Antibody side chains against a lysine-rich helical face of a DUF739 family protein

A lysine stood at the centre of the site described here, and in the starting design acidic side chains from an antibody's light chain gathered around it. It belongs to the target, a DUF739 family protein from Lachnospiraceae, whose sequence may be one domain of a longer chain. The binder was an antibody Fv, made of a heavy-chain and a light-chain variable domain. Structures and outcomes alike were computed; no binding was ever measured.

Target sequence: MSLDFDFSMLRGKIREVCGSEGKFGKKMGWSQATLSAKLNGKVDFKQSEIIHACNILDISYSFVPVYFFTKKVSNSKQGV

Starting binder, heavy and light chains: VH: EVQLVESGGGLVQPGGSLRLSCAASGFIVSNAEMHWVRQAPGKGLEWVASIIYVEGRTYYADSVKGRFTISADTSKNTAYLQMNSLRAEDTAVYYCARVIGFYFAYWGQGTLVTVSS VL: DIQMTQSPSSLSASVGDRVTITCRASQRVDEDNDLAWYQQKPGKAPKLLIYSASRLQSGVPSRFSGSRSGTDFTLTISSLQPEDFATYYCQQEHDVGKYTFGQGTKVEIK

Folding the sequences together gives this model.
Amino acid sequence: MSLDFDFSMLRGKIREVCGSEGKFGKKMGWSQATLSAKLNGKVDFKQSEIIHACNILDISYSFVPVYFFTKKVSNSKQGV
Amino acid sequence: EVQLVESGGGLVQPGGSLRLSCAASGFIVSNAEMHWVRQAPGKGLEWVASIIYVEGRTYYADSVKGRFTISADTSKNTAYLQMNSLRAEDTAVYYCARVIGFYFAYWGQGTLVTVSS
Amino acid sequence: DIQMTQSPSSLSASVGDRVTITCRASQRVDEDNDLAWYQQKPGKAPKLLIYSASRLQSGVPSRFSGSRSGTDFTLTISSLQPEDFATYYCQQEHDVGKYTFGQGTKVEIK
């Protein structure tokens, strides 16, 4: 029962710091399936997971809303 | 600002024990990946141990496994390295470090451990 | 099993020289760019220069750069300065939570 979040900023930070989403998932202690479910918004992040991700990625807690709580732009019109 | 300050180094006889401390500020140790890295005199860097507290996971180099224990005290924001059954080859400067991603982004000043009879 | 071979073990150079240091993994790791470079001066802790193979750490001069070709990672100093005489280390994560450093390259004044 989750809102539809846009993780594109988080994915970019992951690639910058960890080199790949797979490496990030290993640092989080997640299976590939869990990683996919988290980043595709099918399973919510727990508060402890958000904190852990921020510490791995060196994200200031003031930017948690940007990386984890950005809603998807659902209304199409911004082109490709 | 992130700071790491090691303490507890000194002279110890072979077979002895010593506990190193790494006091951290500017971040929460229990949410971090903390490491010890050592450097024998005139030699290169050698990774020793790591703790990922939220995962309940610790890792050790083969050279210290079974003798060294890494831990953290969340109330003091401090990581520790308990070193038992010390050997002459454990003589080194011991650095505490914080890993971000896969990289040792922050280092302490180091503390010297000398194992000699 | 991943081992880091760093070369050369030492070199002598003059101020203004272009310096290249190579770090080679013993086998191809995934296409991840997870290698880092460190500078260390005598009596001091190492300092992170390059992370993710080619990204410059904040506060590091732009004369430092990193690159990758297959299992070869390269640190380049485009114009060596007096403060760059130091020992340089590469580093990678070998297993989850376990880390490996190269043996080091000492850069000395000619």
């Amino acid at each position: 029962m989750s809102l539809d979040f846009d993780f594109s900023m988080l994915r970019g930070k992951i690639r910058e710091v960890c080199g790949s989403e797979g490496k990030f998932g290993k640092k989080m202690g997640w299976s590939q399936a869990t990683l996919s479910a988290k980043l595709n918004g099918k399973v919510d992040f727990k508060q402890s997971e958000i904190i852990h991700a921020c510490n791995i990625l060196d994200i200031s807690y003031s930017f948690v809303p940007v990386y984890f709580f950005t809603k998807k732009v659902s209304n199409s019109k911004q082109g490709v | 600002e992130v700071q790491l300050v090691e303490s507890g180094g000194g002279l110890v006889q072979p077979g002895g024990s010593l506990r190193l401390s790494c006091a951290a500020s500017g971040f929460i140790v229990s949410n971090a990946e903390m490491h010890w890295v050592r450097q024998a005199p005139g030699k290169g860097l050698e990774w020793v141990a790591s703790i990922i507290y939220v995962e309940g996971r610790t890792y050790y180099a083969d050279s210290v496994k079974g003798r060294f224990t890494i831990s953290a005290d969340t109330s003091k924001n401090t990581a520790y390295l308990q070193m038992n059954s010390l050997r002459a080859e454990d003589t080194a400067v011991y650095y505490c470090a914080r890993v971000i991603g896969f990289y040792f982004a922050y280092w302490g000043q180091g503390t010297l451990v000398t194992v000699s009879s | 099993d991943i081992q880091m071979t760093q070369s050369p073990s030492s070199l002598s150079a003059s101020v203004g020289d272009r310096v290249t240091i190579t770090c080679r993994a013993s086998q191809r790791v995934d296409e991840d760019n997870d290698l880092a470079w460190y500078q260390q001066k005598p009596g001091k802790a190492p300092k992170l220069l390059i992370y993710s193979a080619s990204r410059l750490q904040s506060g590091v001069p732009s004369r430092f750069s990193g690159s990758r070709s297959g299992t070869d990672f390269t640190l380049t100093i485009s114009s060596l300065q007096p403060e760059d005489f130091a020992t340089y280390y590469c580093q990678q994560e070998h297993d989850v939570g376990k880390y490996t450093f190269g043996q080091g390259t000492k850069v000395e004044i000619k």

Residues are numbered sequentially along each chain, not by an antibody scheme. The central lysine is target Lys23. In the starting model, light-chain Asp34 and Glu93 formed salt bridges with it, and light-chain Asp32 and heavy-chain Phe102 lay against it. Target Lys27 had a salt bridge from heavy-chain Glu33 and a hydrogen bond from light-chain Tyr99. Light-chain Tyr51, Ser52 and Arg55 met target Glu16, heavy-chain Glu55 reached target His52, and the third heavy-chain loop ran along target Cys18, Ile56 and Asp58. Each round tried one or two swaps on the incumbent, the best design so far, and a swap was carried forward only if the prediction improved.

The first round paired heavy-chain Arg57Gln with light-chain Tyr51Phe. Arg57, in the second heavy-chain loop, had no lasting target contact, while Tyr51, a framework residue, hydrogen-bonded to target Glu16. With both swaps in place, the binder was predicted to bind the target about as well as before, and the starting design stayed the incumbent. Gln57 still made no lasting contact. Phe51 rested against Glu16 without the hydrogen bond, since phenylalanine lacks tyrosine's hydroxyl. The salt bridge from light-chain Glu93 to Lys23 also disappeared, while heavy-chain Tyr106 gained a hydrogen bond to Asp58.

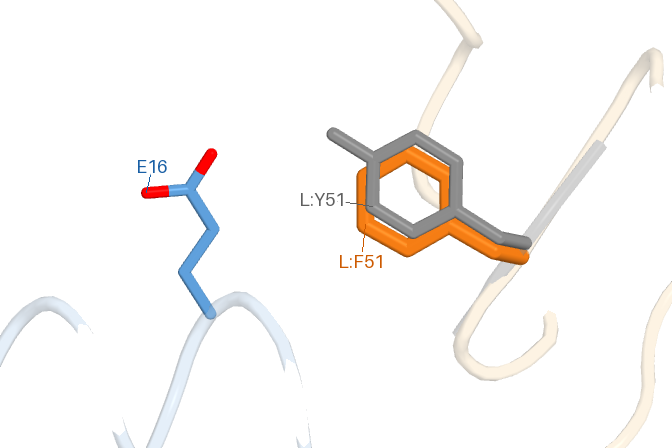
Light-chain Tyr51Phe beside target Glu16, with the old side chain in gray, the new one in orange and the target residue in blue. Only one of the repeated predictions is pictured each time, with dashes for its possible hydrogen bonds; a bond that most other predictions lack is treated as absent in the text.

The next round returned to the same framework position with light-chain Tyr51His, again replacing the tyrosine that hydrogen-bonded to Glu16. The binder was likely on par with the incumbent, which did not change. His51 made only slight contact with Glu16, and Ser52 lost its hydrogen bond to that residue's backbone. Glu93 again let go of Lys23, but Asp32 now formed a salt bridge with it, so one acid may have stood in for another.

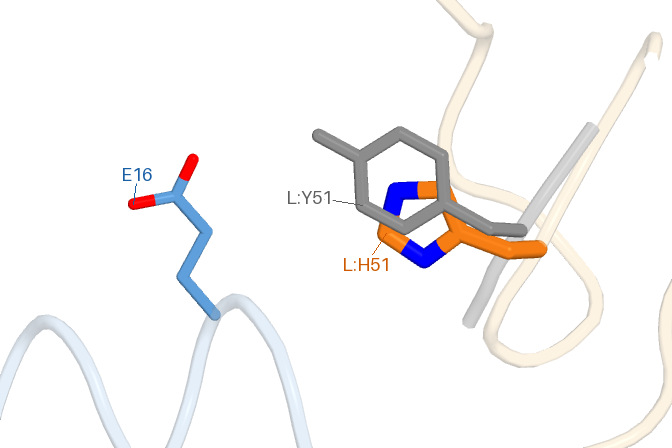
Light-chain Tyr51His beside target Glu16.

Heavy-chain Glu33Gln and Ile52Arg were then tried together. Glu33, in the first loop, held the salt bridge with Lys27; Ile52, in the second, only grazed His52. The complex bearing both was predicted to be far looser than the incumbent, and neither swap was kept. The model gave no trustworthy placement for either new side chain. Glutamine is neutral and cannot form a salt bridge with Lys27, which may account for part of the loss, but the pair was not separated.

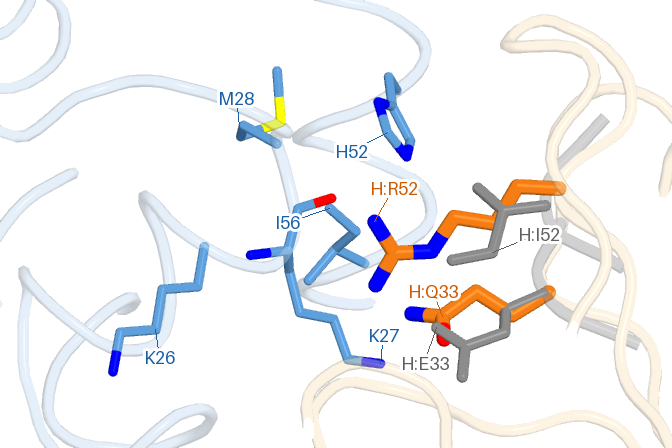
Heavy-chain Glu33Gln and Ile52Arg laid onto the earlier design's pose, near target Lys26, Lys27, Met28, His52 and Ile56.

Attention moved to the second heavy-chain loop with heavy-chain Val54Thr, at a position that had no lasting target contact. As a result of the swap, predicted affinity held, and the incumbent stayed. Thr54 hydrogen-bonded to His52, as its polar side chain allows, while the Glu93 salt bridge with Lys23 was lost. The gain and the loss may have roughly cancelled.

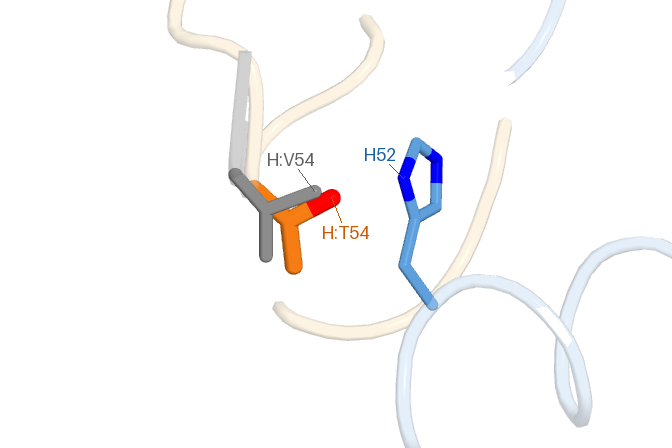
Heavy-chain Val54Thr beside target His52.

Heavy-chain Val54Ile replaced the same valine with a larger hydrophobic residue. The binder with isoleucine in place plausibly bound the target no differently, by prediction, and the incumbent was retained. Ile54 lay against His52, a contact its extra bulk probably made possible, and the Glu93 salt bridge was again missing.

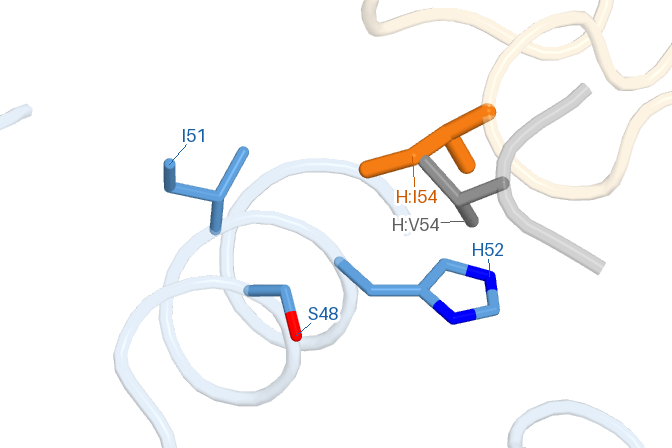
Heavy-chain Val54Ile near target Ser48, Ile51 and His52.

Heavy-chain Gly101Asp came next, in the third loop. The backbone of Gly101 hydrogen-bonded to Lys27 and to the backbone of Ile56. The binder was likely far looser than the incumbent, and glycine was kept. No dependable pose was found for Asp101, so the contacts do not explain the drop. One possible cause is repulsion between the new acid and target Asp58, which neighbouring Ile100 already touched.

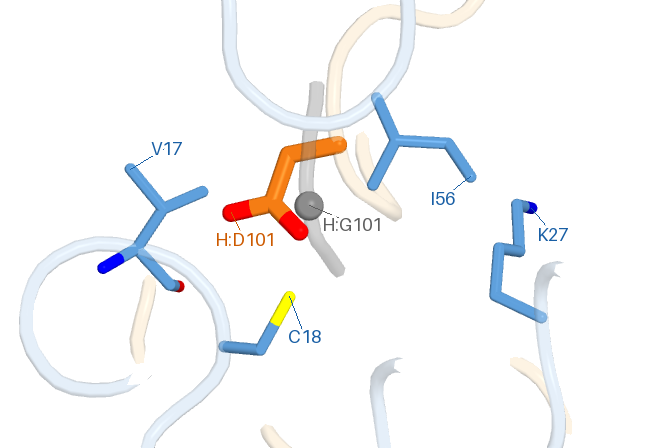
Heavy-chain Gly101Asp near target Val17, Cys18, Lys27 and Ile56.

Heavy-chain Val54Leu tested another large hydrophobic residue where valine had no lasting contact. The complex was predicted to be no different in strength from the incumbent, which stood. Leu54 touched Ile51 and Asn55 only lightly, and light-chain Ser52 gained a hydrogen bond to the backbone of Val17. Added size at this position again appeared to bring little.

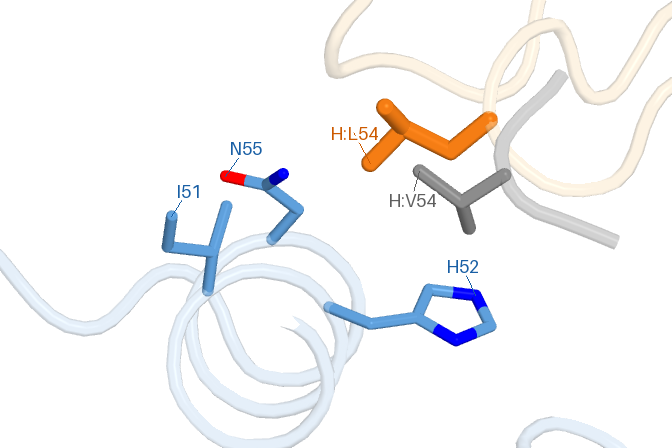
Heavy-chain Val54Leu near target Ile51, His52 and Asn55.

Heavy-chain Arg57Lys exchanged one positive side chain for another at a position with no lasting target contact. Predicted affinity held, and the arginine stayed. Lys57 made no lasting contact either, which fits the flat result.

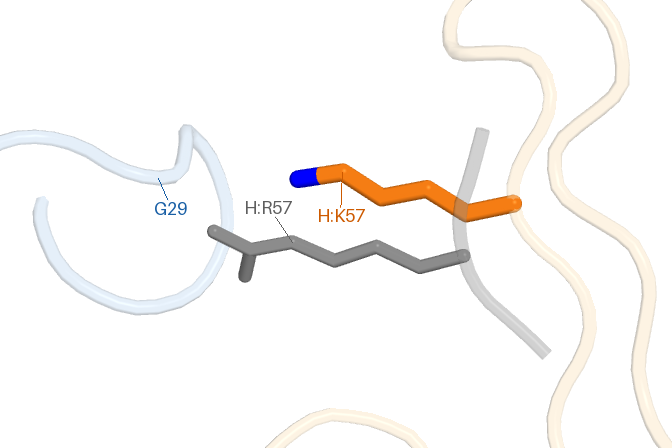
Heavy-chain Arg57Lys near target Gly29.

Heavy-chain Phe102Glu altered the third-loop aromatic that lay against Cys18, Lys23 and Lys27. With glutamate there, the binder was predicted to bind the target about equally well, and the incumbent was unchanged. Glu102 formed a salt bridge with Lys23, a hydrogen bond to the backbone of Gly19 and a backbone-to-backbone bond with Val17, while still resting on Cys18. Light-chain Asp32 and Asp34 lost their contacts with Lys23. The new acid probably made up for the lost aromatic surface by pairing with the lysine.

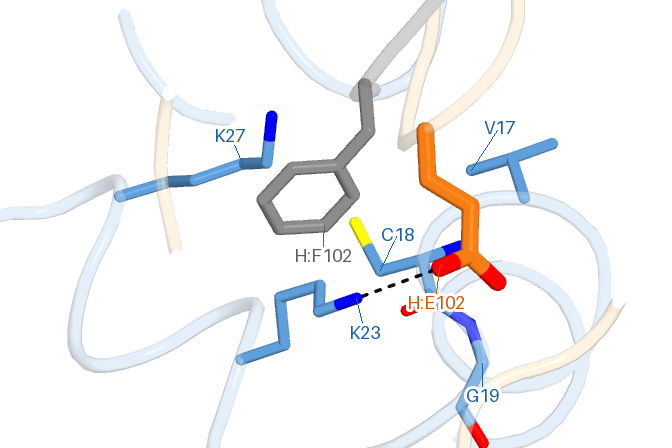
Heavy-chain Phe102Glu near target Val17, Cys18, Gly19, Lys23 and Lys27.

Heavy-chain Val54Ala and Gly101Arg were then combined. Val54 had no lasting contact, and Gly101 contributed its backbone bonds to Lys27 and Ile56. The pair was likely tighter than the incumbent, so both swaps were carried forward. The pose shifted: Ala54 lay against Ile51, and Arg101 lay against Val17 and Asp58 with backbone bonds to Asn55 and Ile56, though close to the like charge of Lys13. Heavy-chain Arg98 gained a hydrogen bond to Asn55, while light-chain Tyr51 and Ser52 lost theirs to Glu16. Arginine's length and its charge, opposite to that of Asp58, may have helped, but the two swaps cannot be credited separately.

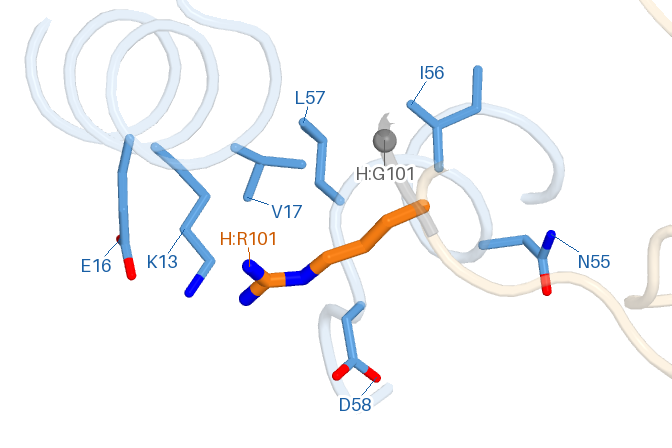
Heavy-chain Gly101Arg near target Lys13, Glu16, Val17, Asn55, Ile56, Leu57 and Asp58.

On this new incumbent, light-chain Asp95Gly changed a third-loop residue with no lasting target contact. The complex was predicted to be no different from the incumbent in strength, and Asp95 was kept. Gly95 was equally detached, though neighbouring Val96 no longer rested on Lys26. A residue that touches nothing had little to lose.

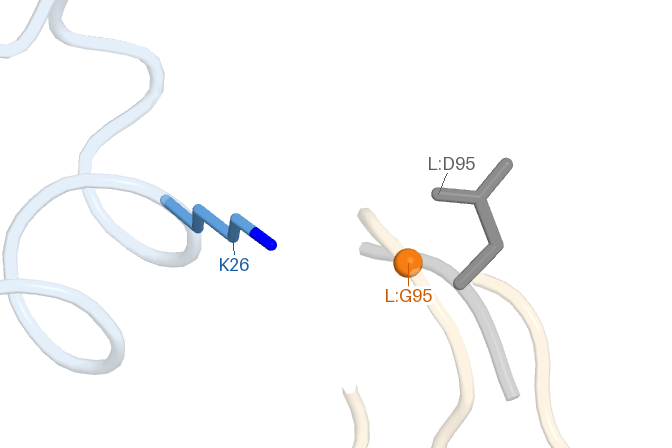
Light-chain Asp95Gly near target Lys26.

Heavy-chain Phe102Leu returned to the aromatic resting on Cys18, Lys23 and Lys27. Predicted affinity decreased, and phenylalanine was retained. Leu102 kept only the contact with Lys27, although heavy-chain Glu55 gained one with Glu49. Leucine is smaller and not aromatic, and without a charge it could not pair with Lys23 as glutamate had.

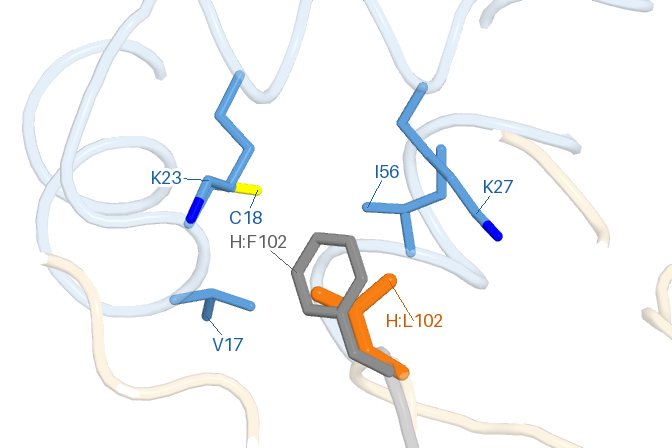
Heavy-chain Phe102Leu near target Val17, Cys18, Lys23, Lys27 and Ile56.

Heavy-chain Ile52Val trimmed a side chain that, since the pose shifted, had rested on His52. The binder was predicted to bind the target just as well, no better, and isoleucine stayed. Val52 kept the His52 contact, consistent with the two residues' similar hydrophobic character.

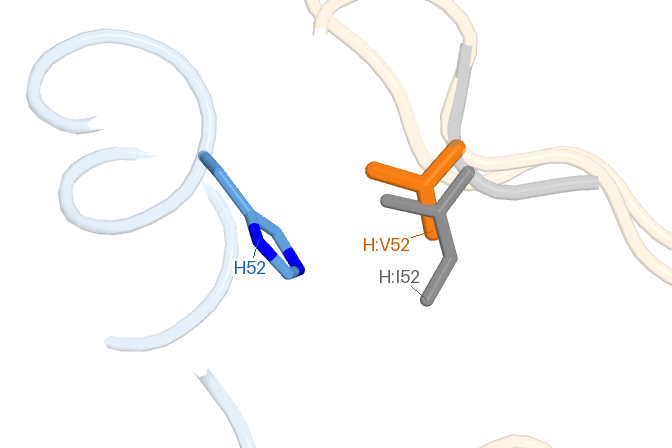
Heavy-chain Ile52Val beside target His52.

Light-chain Val96Gly removed a third-loop side chain that lay against Lys26 and Lys27. The binder was likely tighter than the incumbent, and the glycine was carried forward. Gly96 hardly met either lysine, and Asp32 lost its salt bridge with Lys23. Elsewhere, heavy-chain Glu55 gained contacts with Ser48 and Glu49, and Arg57 gained a hydrogen bond to the backbone of Lys27. The smaller residue may have let the heavy chain settle closer, but the contacts do not prove it.

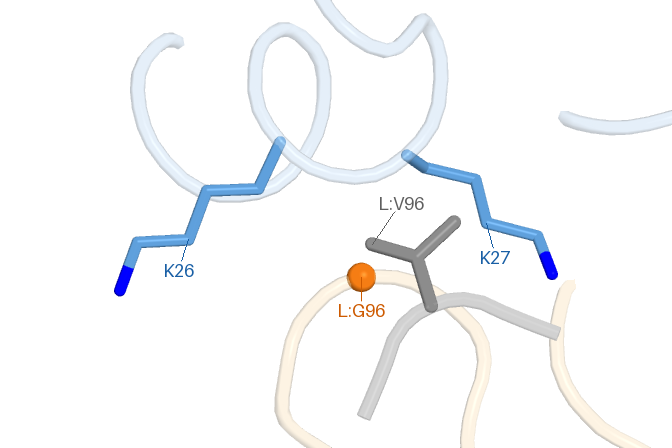
Light-chain Val96Gly near target Lys26 and Lys27.

Heavy-chain Glu55Met replaced the acid that now hydrogen-bonded to Ser48 and to the backbone of Glu49, and also lay against His52. The complex was likely tighter than with the incumbent, and methionine was kept. Met55 still rested on Ser48, Glu49 and His52, without the hydrogen bonds, and Arg57 moved from the Lys27 backbone to lie against Gly29. Removing a negative charge beside Glu49 is a plausible reason for the gain.

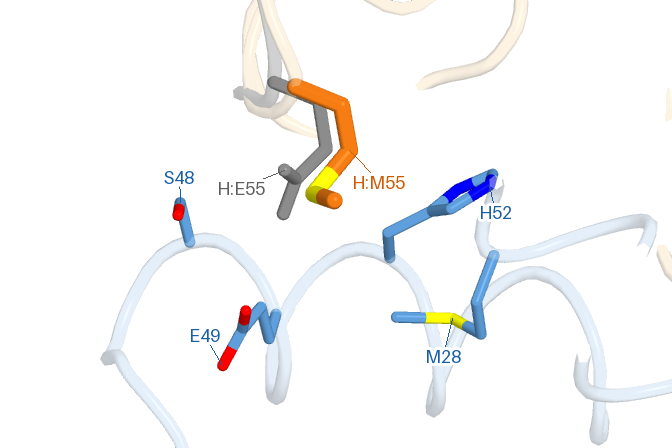
Heavy-chain Glu55Met near target Met28, Ser48, Glu49 and His52.

Heavy-chain Arg98Asn and Phe102Trp were tried together. Arg98 hydrogen-bonded to Asn55, and Phe102 lay against Val17, Cys18, Lys23 and Lys27. Predicted affinity fell sharply, and neither swap was kept. Asn98 made no lasting contact. Trp102 still covered Cys18, Lys23 and Lys27 and added Ile56, but Arg101 lost its salt bridge with Asp58. That lost charge pairing may have contributed; the separate effects remain unknown.

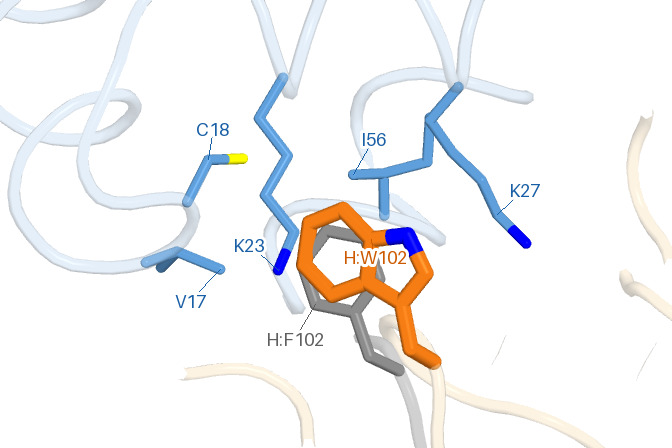
Heavy-chain Phe102Trp near target Val17, Cys18, Lys23, Lys27 and Ile56.

Heavy-chain Ala54Gly was paired with Tyr103Arg. Ala54 lay against Ser48 and Ile51, while Tyr103 had no lasting contact in the incumbent. With both in place, the binder was predicted to bind the target better, and both were carried forward. Gly54 only skimmed Ser48. Arg103 formed a salt bridge with Asp58, replacing the one from Arg101, and light-chain Asp32 regained its salt bridge with Lys23. Opposite charge at Asp58 offers a likely reason, though the pair was not split.

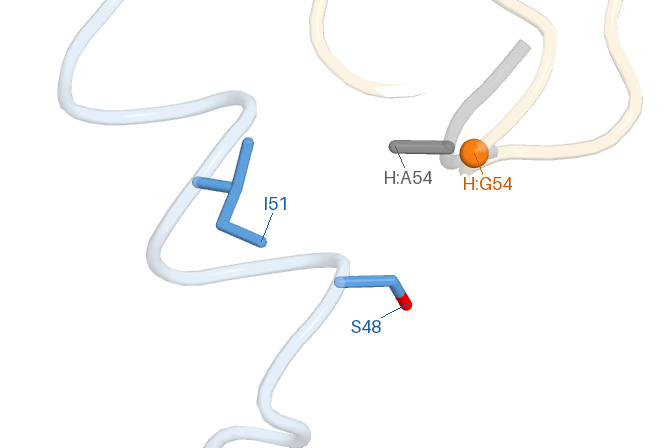
Heavy-chain Ala54Gly near target Ser48 and Ile51.

That last incumbent was the best design overall, predicted to bind far better than the start. It carried heavy-chain Val54Gly, Glu55Met, Gly101Arg and Tyr103Arg, with light-chain Val96Gly.

Final binder, heavy and light chains: VH: EVQLVESGGGLVQPGGSLRLSCAASGFIVSNAEMHWVRQAPGKGLEWVASIIYGMGRTYYADSVKGRFTISADTSKNTAYLQMNSLRAEDTAVYYCARVIRFRFAYWGQGTLVTVSS VL: DIQMTQSPSSLSASVGDRVTITCRASQRVDEDNDLAWYQQKPGKAPKLLIYSASRLQSGVPSRFSGSRSGTDFTLTISSLQPEDFATYYCQQEHDGGKYTFGQGTKVEIK

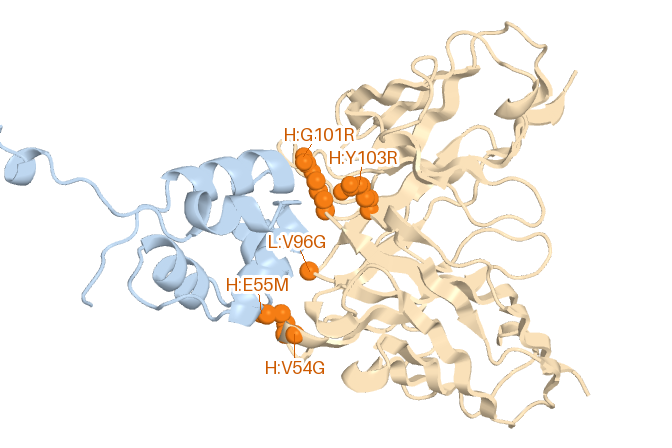
The whole final complex, with the target in pale blue, the binder in pale orange and the side chains that differ from the start as orange spheres.

Taken together, the predictions favored a binder that matches charge on this target closely. Lys23 and Lys27 call for acids: light-chain Asp32 and Asp34 and heavy-chain Glu33 filled that role in the final model. The two aspartates were never swapped, and Glu33 was changed only alongside Ile52Arg, so their importance is inferred mainly from contacts. Heavy-chain position 102 suits phenylalanine. Glutamate held level in the starting design, leucine was worse in a later one, and tryptophan was tested only with Arg98Asn, in a pair that did far worse.

Near Asp58, the predictions favored arginine at heavy-chain positions 101 and 103, though each arrived with a change at position 54, and aspartate at 101 is best avoided. Beside Glu49 and His52, position 55 favored neutral methionine over glutamate, and position 52 accepted either isoleucine or valine. At position 54, larger side chains brought no gain; alanine and glycine appeared only in improved pairs, so their own value is unsettled. Light-chain position 96 favored glycine over valine, while light-chain positions 51 and 95 tolerated change. Heavy-chain Arg57 could become lysine without predicted loss in the starting design, but in the final model it bonded to the backbone of Gly29, where it was not retested.